Editing a minibinder against a Nocardia TrmO family protein

The target is a TrmO family methyltransferase domain-containing protein from Nocardia, possibly just one domain of it.

Target sequence: MTDEVFEVAPVAHVIGGRREATDDHWGTEAIIRIDDRRFTVKSVQGLEEFSHLEIVFRFRLTNPTDLGFGGSSAQDKPTWPEIGIFGHRDMPRINWLGVSRARLLRVDGLDLHVAELDAVDGTPVLDIQPWFAQCGPRGEIRQARWSTETLENYS

Starting binder, an 89-residue minibinder: SARKRRSKRYKAHFDTQVEALQRRAAAHGLDEVGREVQQLAEAMDREYKKKKGELSKATLYSFFKQLQELTFKFEREVVEQRRRSGGRR

Computed backbone of the complex, before any changes:
């Protein structure tokens, strides 16, 4: 194991999305604005051919309601086992990295218009990748029971 | 209680992050960050014991916010340390 620390500079940031605490959905869209000091439209060539993106972002705590961002921790049940920090997708987490799959609505220069982005306004984006169905999990898929119980109550 | 179960899980995750950061700070010779992380960990342990394992969301947030700030401070100081040592040498 190495003790290395890597410098990673944001490539973009999130604009918009959720605007009010009482909004029952994320709003109609958000923008991932790519840093125009470092990148040009050549960097997004071909991206519009994909319906979905994977967005890697760095989460920053800004208010107490941010604890449990990601959803699963809010519904702890007495029957759930102890779950380690790597067994959850929720913030807080060891490197504060989040991964969200967002629907790409359109590309407008260095602005990517997306829906269903699981990140808030102002969030630094570390990487943007097209989602490939062929890179999804292979073989039989299995989940811990507690994780399916969380999703049952979400809708 | 749901509040006690939530606190136990967050405490365990907090302790995991503290331990990892303390080891990293020691490995890089960043004694100030190491002391700050230790002081934060001790404060969290005292509060957890004082509240008998039932920490409010506000309290948990305060500790995690401070831990995040120390994590980012550690990262900045490692970068500064490398810059002074230089890939030049």
């Amino acid at each position: 194991m190495t003790d290395e620390v890597f410098e990673v500079a944001p490539v973009a940031h999130v604009i918009g999305g959720r605007r009010e605490a009482t909004d029952d959905h994320w709003g109609t869209e958000a923008i991932i604005r790519i840093d125009d000091r470092r990148f040009t439209v050549k960097s997004v060539q071909g991206l519009e051919e994909f319906s979905h993106l994977e967005i890697v972002f760095r989460f920053r705590l800004t208010n107490p309601t941010d604890l449990g961002f990601g959803g699963s921790s809010a519904q702890d049940k007495p029957t759930w086992p102890e779950i380690g920090i790597f067994g959850h997708r929720d913030m807080p987490r060891i490197n504060w990295l989040g991964v969200s799959r967002a629907r790409l609505l359109r590309v407008d220069g260095l602005d990517l218009h997306v829906a269903e982005l699981d990140a808030v306004d102002g969030t630094p984006v570390l990487d943007i990748q097209p989602w490939f169905a062929q890179c999804g999990p292979r073989g039989e898929i299995r989940q811990a029971r507690w994780s399916t119980e969380t999703l049952e109550n979400y809708s | 209680s749901a509040r006690k179960r939530r606190s136990k899980r967050y405490k365990a995750h907090f302790d995991t992050q503290v331990e990892a950061l303390q080891r990293r700070a020691a490995a890089h010779g960043l004694d100030e960050v190491g002391r700050e992380v230790q002081q934060l960990a001790e404060a969290m342990d005292r509060e957890y014991k004082k509240k008998k394992g039932e920490l409010s969301k506000a309290t948990l947030y305060s500790f995690f916010k401070q831990l995040q700030e120390l994590t980012f401070k550690f990262e900045r100081e490692v970068v500064e340390q490398r810059r002074r040592s230089g890939g030049r040498r």

All structures and binding effects here are computed rather than measured, so they could be mistaken.

For the mutant with Q to M at position 17 and A to H at position 20, predicted binding is higher. Both edits sit in the binder's first helix. Q17 rests against the target's I85 and I94; M17 keeps these and also reaches P92, R93 and W96. H20 settles against the target's I94, which the alanine only grazes. A flexible, nonpolar methionine plausibly suits this largely hydrophobic patch better than an amide does, but the edits arrive together and neither can claim the gain alone. Both are carried forward, and this mutant becomes the incumbent.

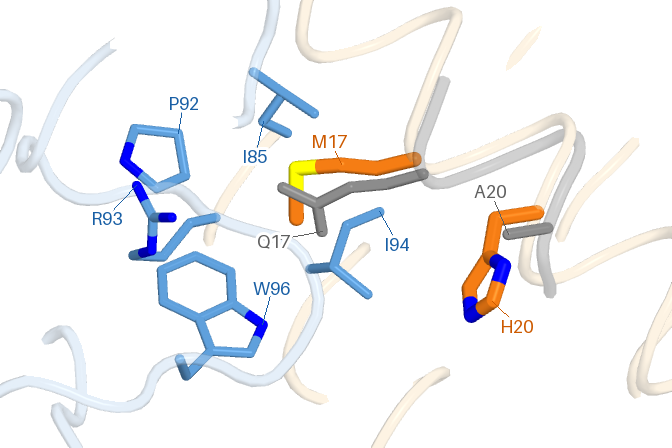
Q to M at position 17 and A to H at position 20 beside the target's I85, P92, R93, I94 and W96, with old side chains gray, new ones orange and target residues blue. These views use one predicted model apiece and draw its polar contacts as dashes; the discussion ignores those that don't recur across predictions.

The mutant with R to M at position 5 and F to Y at position 74 comes out level with the incumbent in predicted affinity. R5, in the first helix, lies along the target's K77 and P78, whereas M5 only brushes D76 and P78. In the third helix, Y74 leans on the target's V5 just as F74 does. The binder's R24 also picks up a hydrogen bond to the backbone of the target's D3. The thinner contact at position 5 carries no evident net cost, and neither edit is kept.

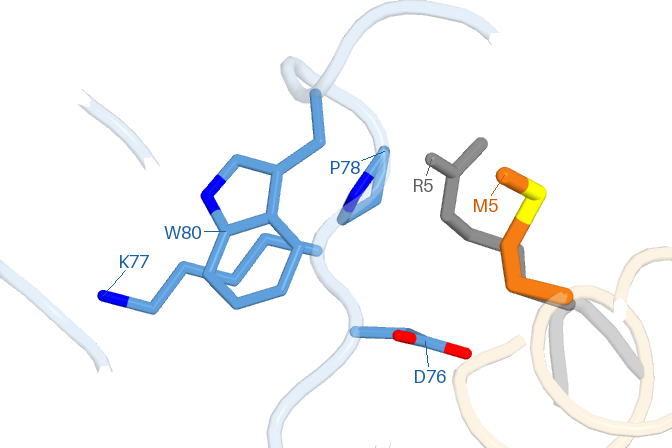
R to M at position 5, with the target's D76, K77, P78 and W80.

Honestly, the mutant with Q to G at position 68 and E to K at position 75 looks like a long step backward in the prediction. In the third helix, Q68 hydrogen-bonds to the backbone of the target's F59 and L61 and lies against W96; glycine loses those bonds and hardly reaches W96. E75 forms a salt bridge with the target's R58, while K75 has the same charge as that arginine and rests on the target's V5 instead. Either loss could hurt, and this mutant cannot separate them. The incumbent stays.

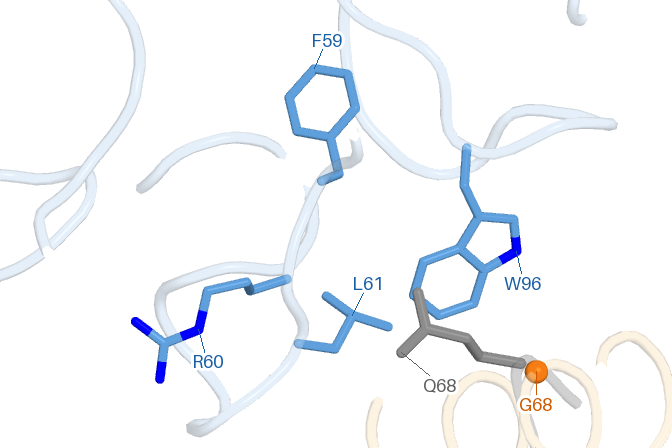
Q to G at position 68, with the target's F59, R60, L61 and W96.

The edit E to D at position 75 is predicted to destabilize the complex. D75 still makes the salt bridge to the target's R58, so charge alone is not enough. The shorter side chain may force a small shift to reach its partner, and elsewhere the binder's L60 does lose touch with the target's L67, but the contacts don't settle the cause. E75 is retained.

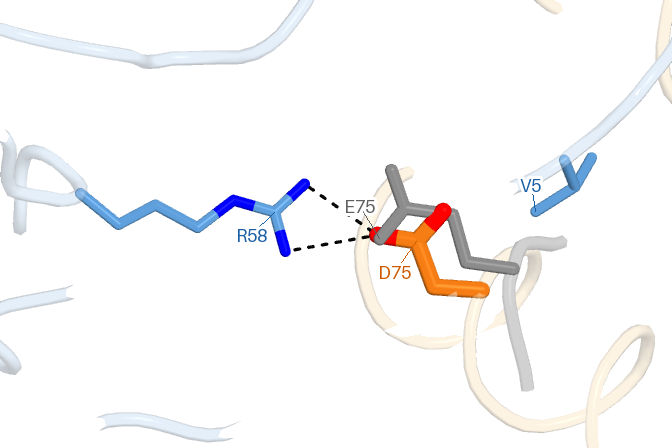
E to D at position 75, with the target's V5 and R58.

Versus the incumbent, the mutant with F to L at position 74 is expected to bind about equally well. F74 touches the target's V5, and the smaller leucine finds no lasting partner. With tyrosine also tolerated in an earlier pair, this contact seems to contribute little. The edit is not taken up.

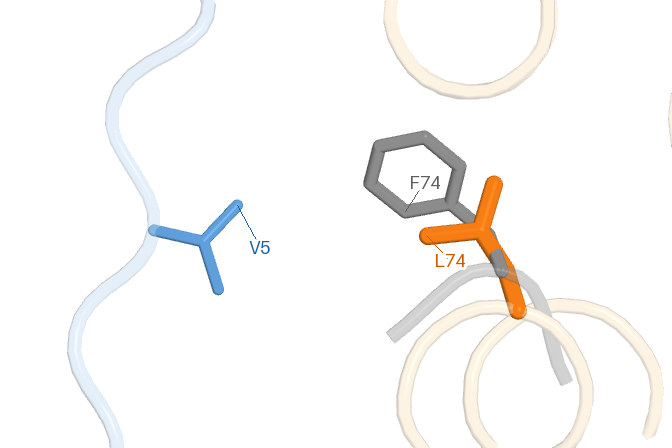
F to L at position 74, with the target's V5.

With H to R at position 28 and R to S at position 82, the modelled grip on the target neither tightens nor loosens. In the first helix, R28 keeps the histidine's hydrogen bond to the backbone of the target's D3 and adds a salt bridge to that residue. In the third, S82 gives up the arginine's hydrogen bond to the backbone of the target's V5, and the binder's F74 slips off V5 too. Gain and loss may cancel, or contacts near the target's N-terminus may simply count for little. The incumbent is unchanged.

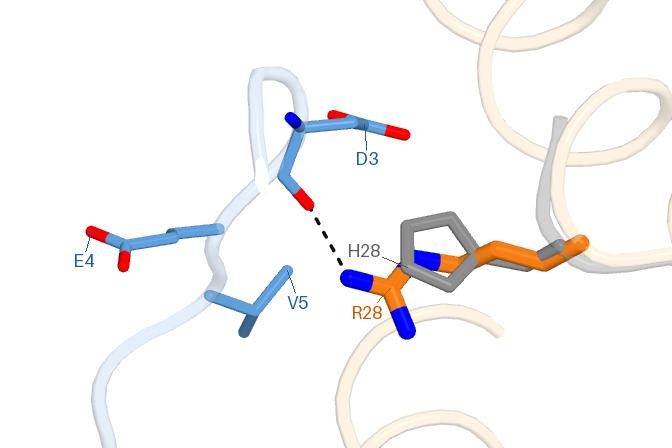
H to R at position 28, with the target's D3, E4 and V5.

For V to A at position 79, predicted binding is steady. The valine, in the third helix, sits against the target's E7, and alanine still reaches it. The extra methyl groups apparently earn little beside a charged side chain. V79 stays.

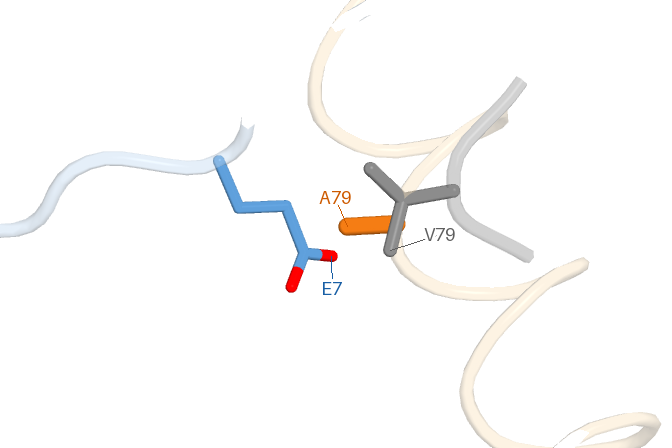
V to A at position 79, with the target's E7.

The mutant with F to T at position 64 and R to V at position 82 shows a predicted loss of affinity. F64, in the third helix, lies against the target's L67 and P92. T64 touches these as well as L61 and W96, but a small polar side chain probably fills this nonpolar site less well than a ring. V82 loses the bond to the target's V5 backbone, and the binder's Y10 and H28 lose their hydrogen bonds to the backbone of the target's G68 and D3, respectively. Since serine was tolerated at 82, I suspect position 64, though that edit is not isolated. Both are dropped.

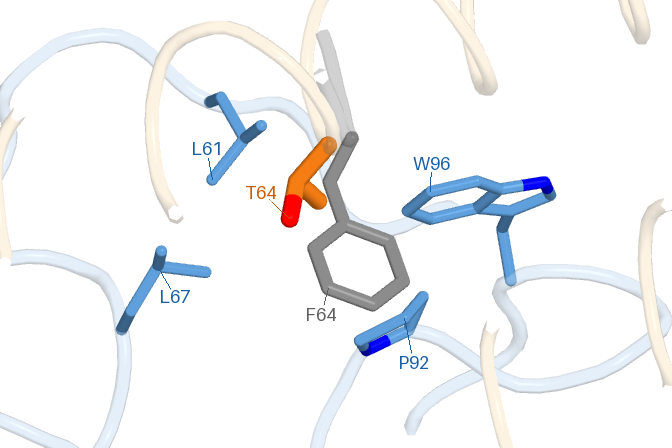
F to T at position 64, with the target's L61, L67, P92 and W96.

The mutant with R to H at position 82 looks, frankly, like a wash in the prediction. Histidine makes no persistent contact with the target, so the hydrogen bond to its V5 backbone disappears without apparent penalty. That bond seems dispensable, which strengthens the suspicion that F64 was the costly loss in the previous mutant. The incumbent keeps R82.

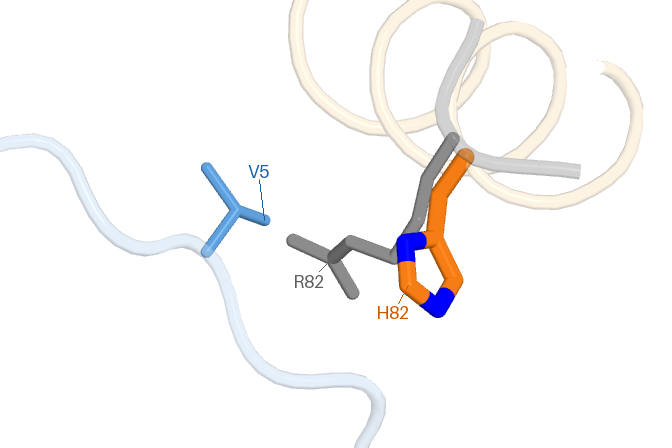
R to H at position 82, with the target's V5.

The edit R to L at position 24 is computed to stabilize the complex. In the incumbent, this first-helix arginine only skims the target's D3, E4 and V5, forming no salt bridge despite the nearby acids. Leucine sits firmly against D3, and further down the helix the binder's H13 gains a hydrogen bond to the backbone of the target's I85. My reading is that a compact, helix-friendly residue seats the helix better than a long, mobile one with no firm partner. L24 joins M17 and H20 in the new incumbent.

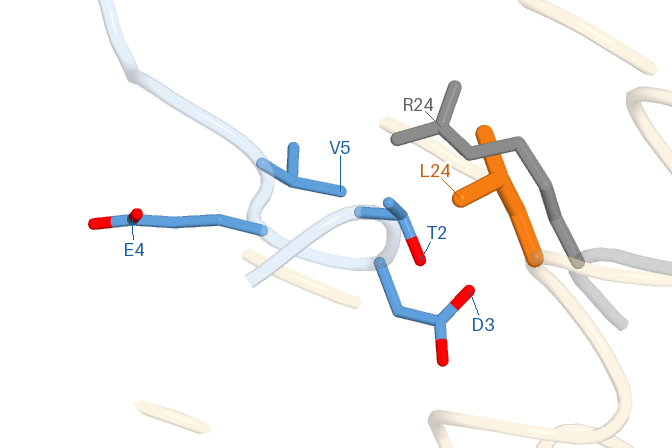
R to L at position 24, with the target's T2, D3, E4 and V5.

Against that incumbent, the mutant with E to N at position 75 is predicted to bind worse. The neutral asparagine loses the salt bridge to the target's R58 and finds nothing in its place. The binder's Y10, M17 and F64 also lose their respective contacts with the target's P92, I94 and L67, although Y10 and F64 find other partners. Taken with the aspartate and lysine mutants, this suggests that position 75 needs both the charge and the reach of glutamate. E75 stays.

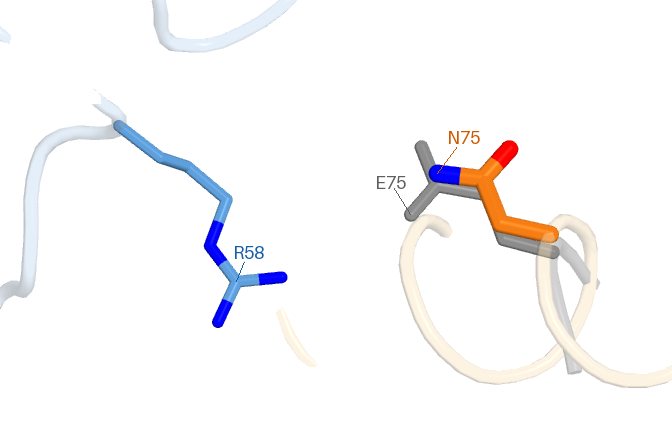
E to N at position 75, with the target's R58.

With M to F at position 17 and F to Y at position 74, the predicted grip loosens sharply. F17 still meets the target's R93, I94 and W96 but loses I85 and P92, and the binder's neighboring H13 loses its hydrogen bonds to the backbone of the target's I83 and I85. Y74 keeps the contact with the target's V5. Since Y74 appeared earlier without net harm, the likelier culprit is the rigid ring at 17, which may not fit where methionine can bend. Neither edit is kept.

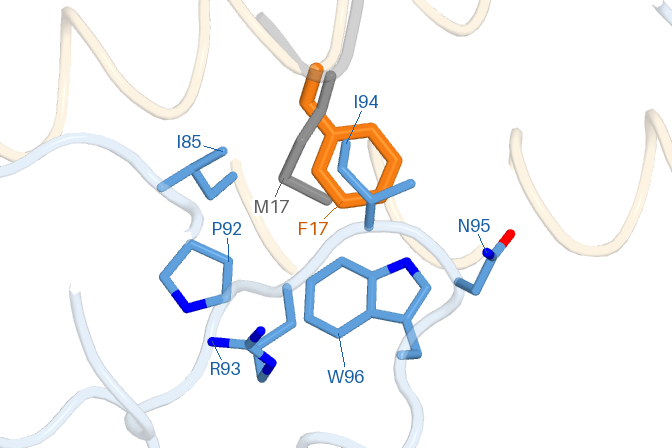
M to F at position 17, with the target's I85, P92, R93, I94, N95 and W96.

For Q to L at position 68, predicted binding is far lower. Leucine still touches the target's L61 and W96, but it cannot hydrogen-bond to the backbone of F59 and L61. The binder's F72 also comes away from the target's R58 and R60, and H13 loses its bond to the target's I85. Leucine supplies the bulk that glycine lacked and the design still suffers, so the amide's bonds to the target loop are probably what matters. Q68 is retained.

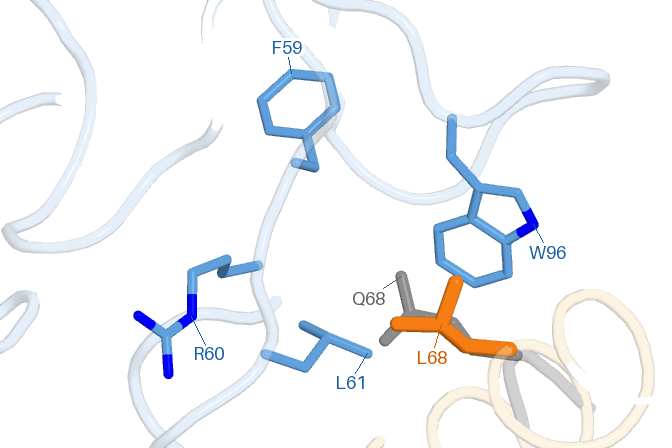
Q to L at position 68, with the target's F59, R60, L61 and W96.

The mutant with M to F at position 17 and A to Y at position 27 shows a large predicted loss of affinity. F17 again misses the target's I85 and P92, and this time the binder's H13 loses contact with the target's H88. Y27, in the first helix, touches the target's D3 as the alanine does. Heavy losses with different partner edits point toward F17, although neither it nor Y27 is tested alone. The incumbent stands.

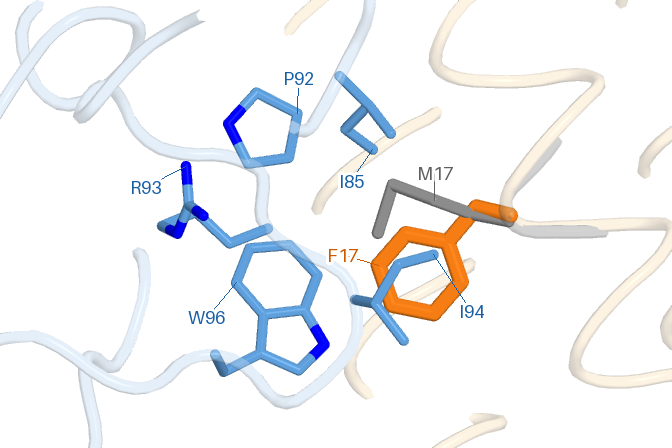
M to F at position 17, with the target's I85, P92, R93, I94 and W96.

Honestly, the mutant with K to R at position 57 and V to S at position 79 looks like a draw in the prediction. Both edits are in the third helix. K57 lies against the target's L67, while R57 only glances off P64 and L67. S79 swaps the valine's nonpolar contact with the target's E7 for a hydrogen bond. Together they bring no net benefit, consistent with the earlier tolerance at position 79, and neither is carried forward.

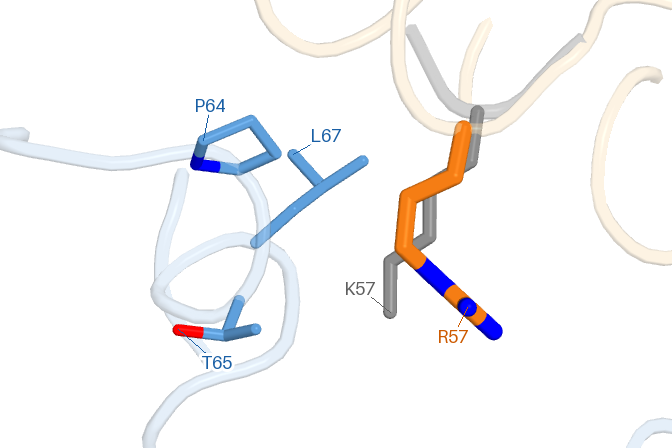
K to R at position 57, with the target's P64, T65 and L67.

The best design overall carries Q to M at position 17, A to H at position 20 and R to L at position 24. It is predicted to bind far better than the start, and its interface is modelled with confidence.

Final binder: SARKRRSKRYKAHFDTMVEHLQRLAAAHGLDEVGREVQQLAEAMDREYKKKKGELSKATLYSFFKQLQELTFKFEREVVEQRRRSGGRR

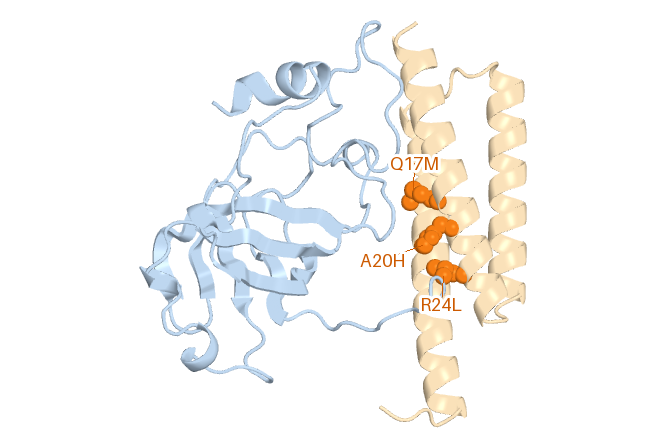
The whole final complex, with the target pale blue, the binder pale orange and the side chains that differ from the start as orange spheres.

The predictions favor a binder that combines well-fitted nonpolar contacts with precise polar anchors. On the first helix, they favor flexible methionine at 17 against the target's I85, P92, I94 and W96, paired with histidine at 20, and compact leucine at 24 against the target's D3. On the third, they favor glutamine at 68 to bond with the target's F59 and L61 backbone, glutamate at 75 to reach the target's R58, and probably an aromatic ring at 64 over the target's L67 and P92. The binder's Y10, H13 and Y61 also hydrogen-bond to the target's backbone, but they are never edited, so their importance is untested.

The changes to avoid, on these predictions, are removing the amide at 68, shortening or neutralizing the acid at 75, and most likely putting phenylalanine at 17 or a small polar residue at 64. Binder positions 5, 28, 57, 74, 79 and 82 look more forgiving, though several are tested only in pairs, and mutants that add a salt bridge or hydrogen bond there show no net gain in predicted binding.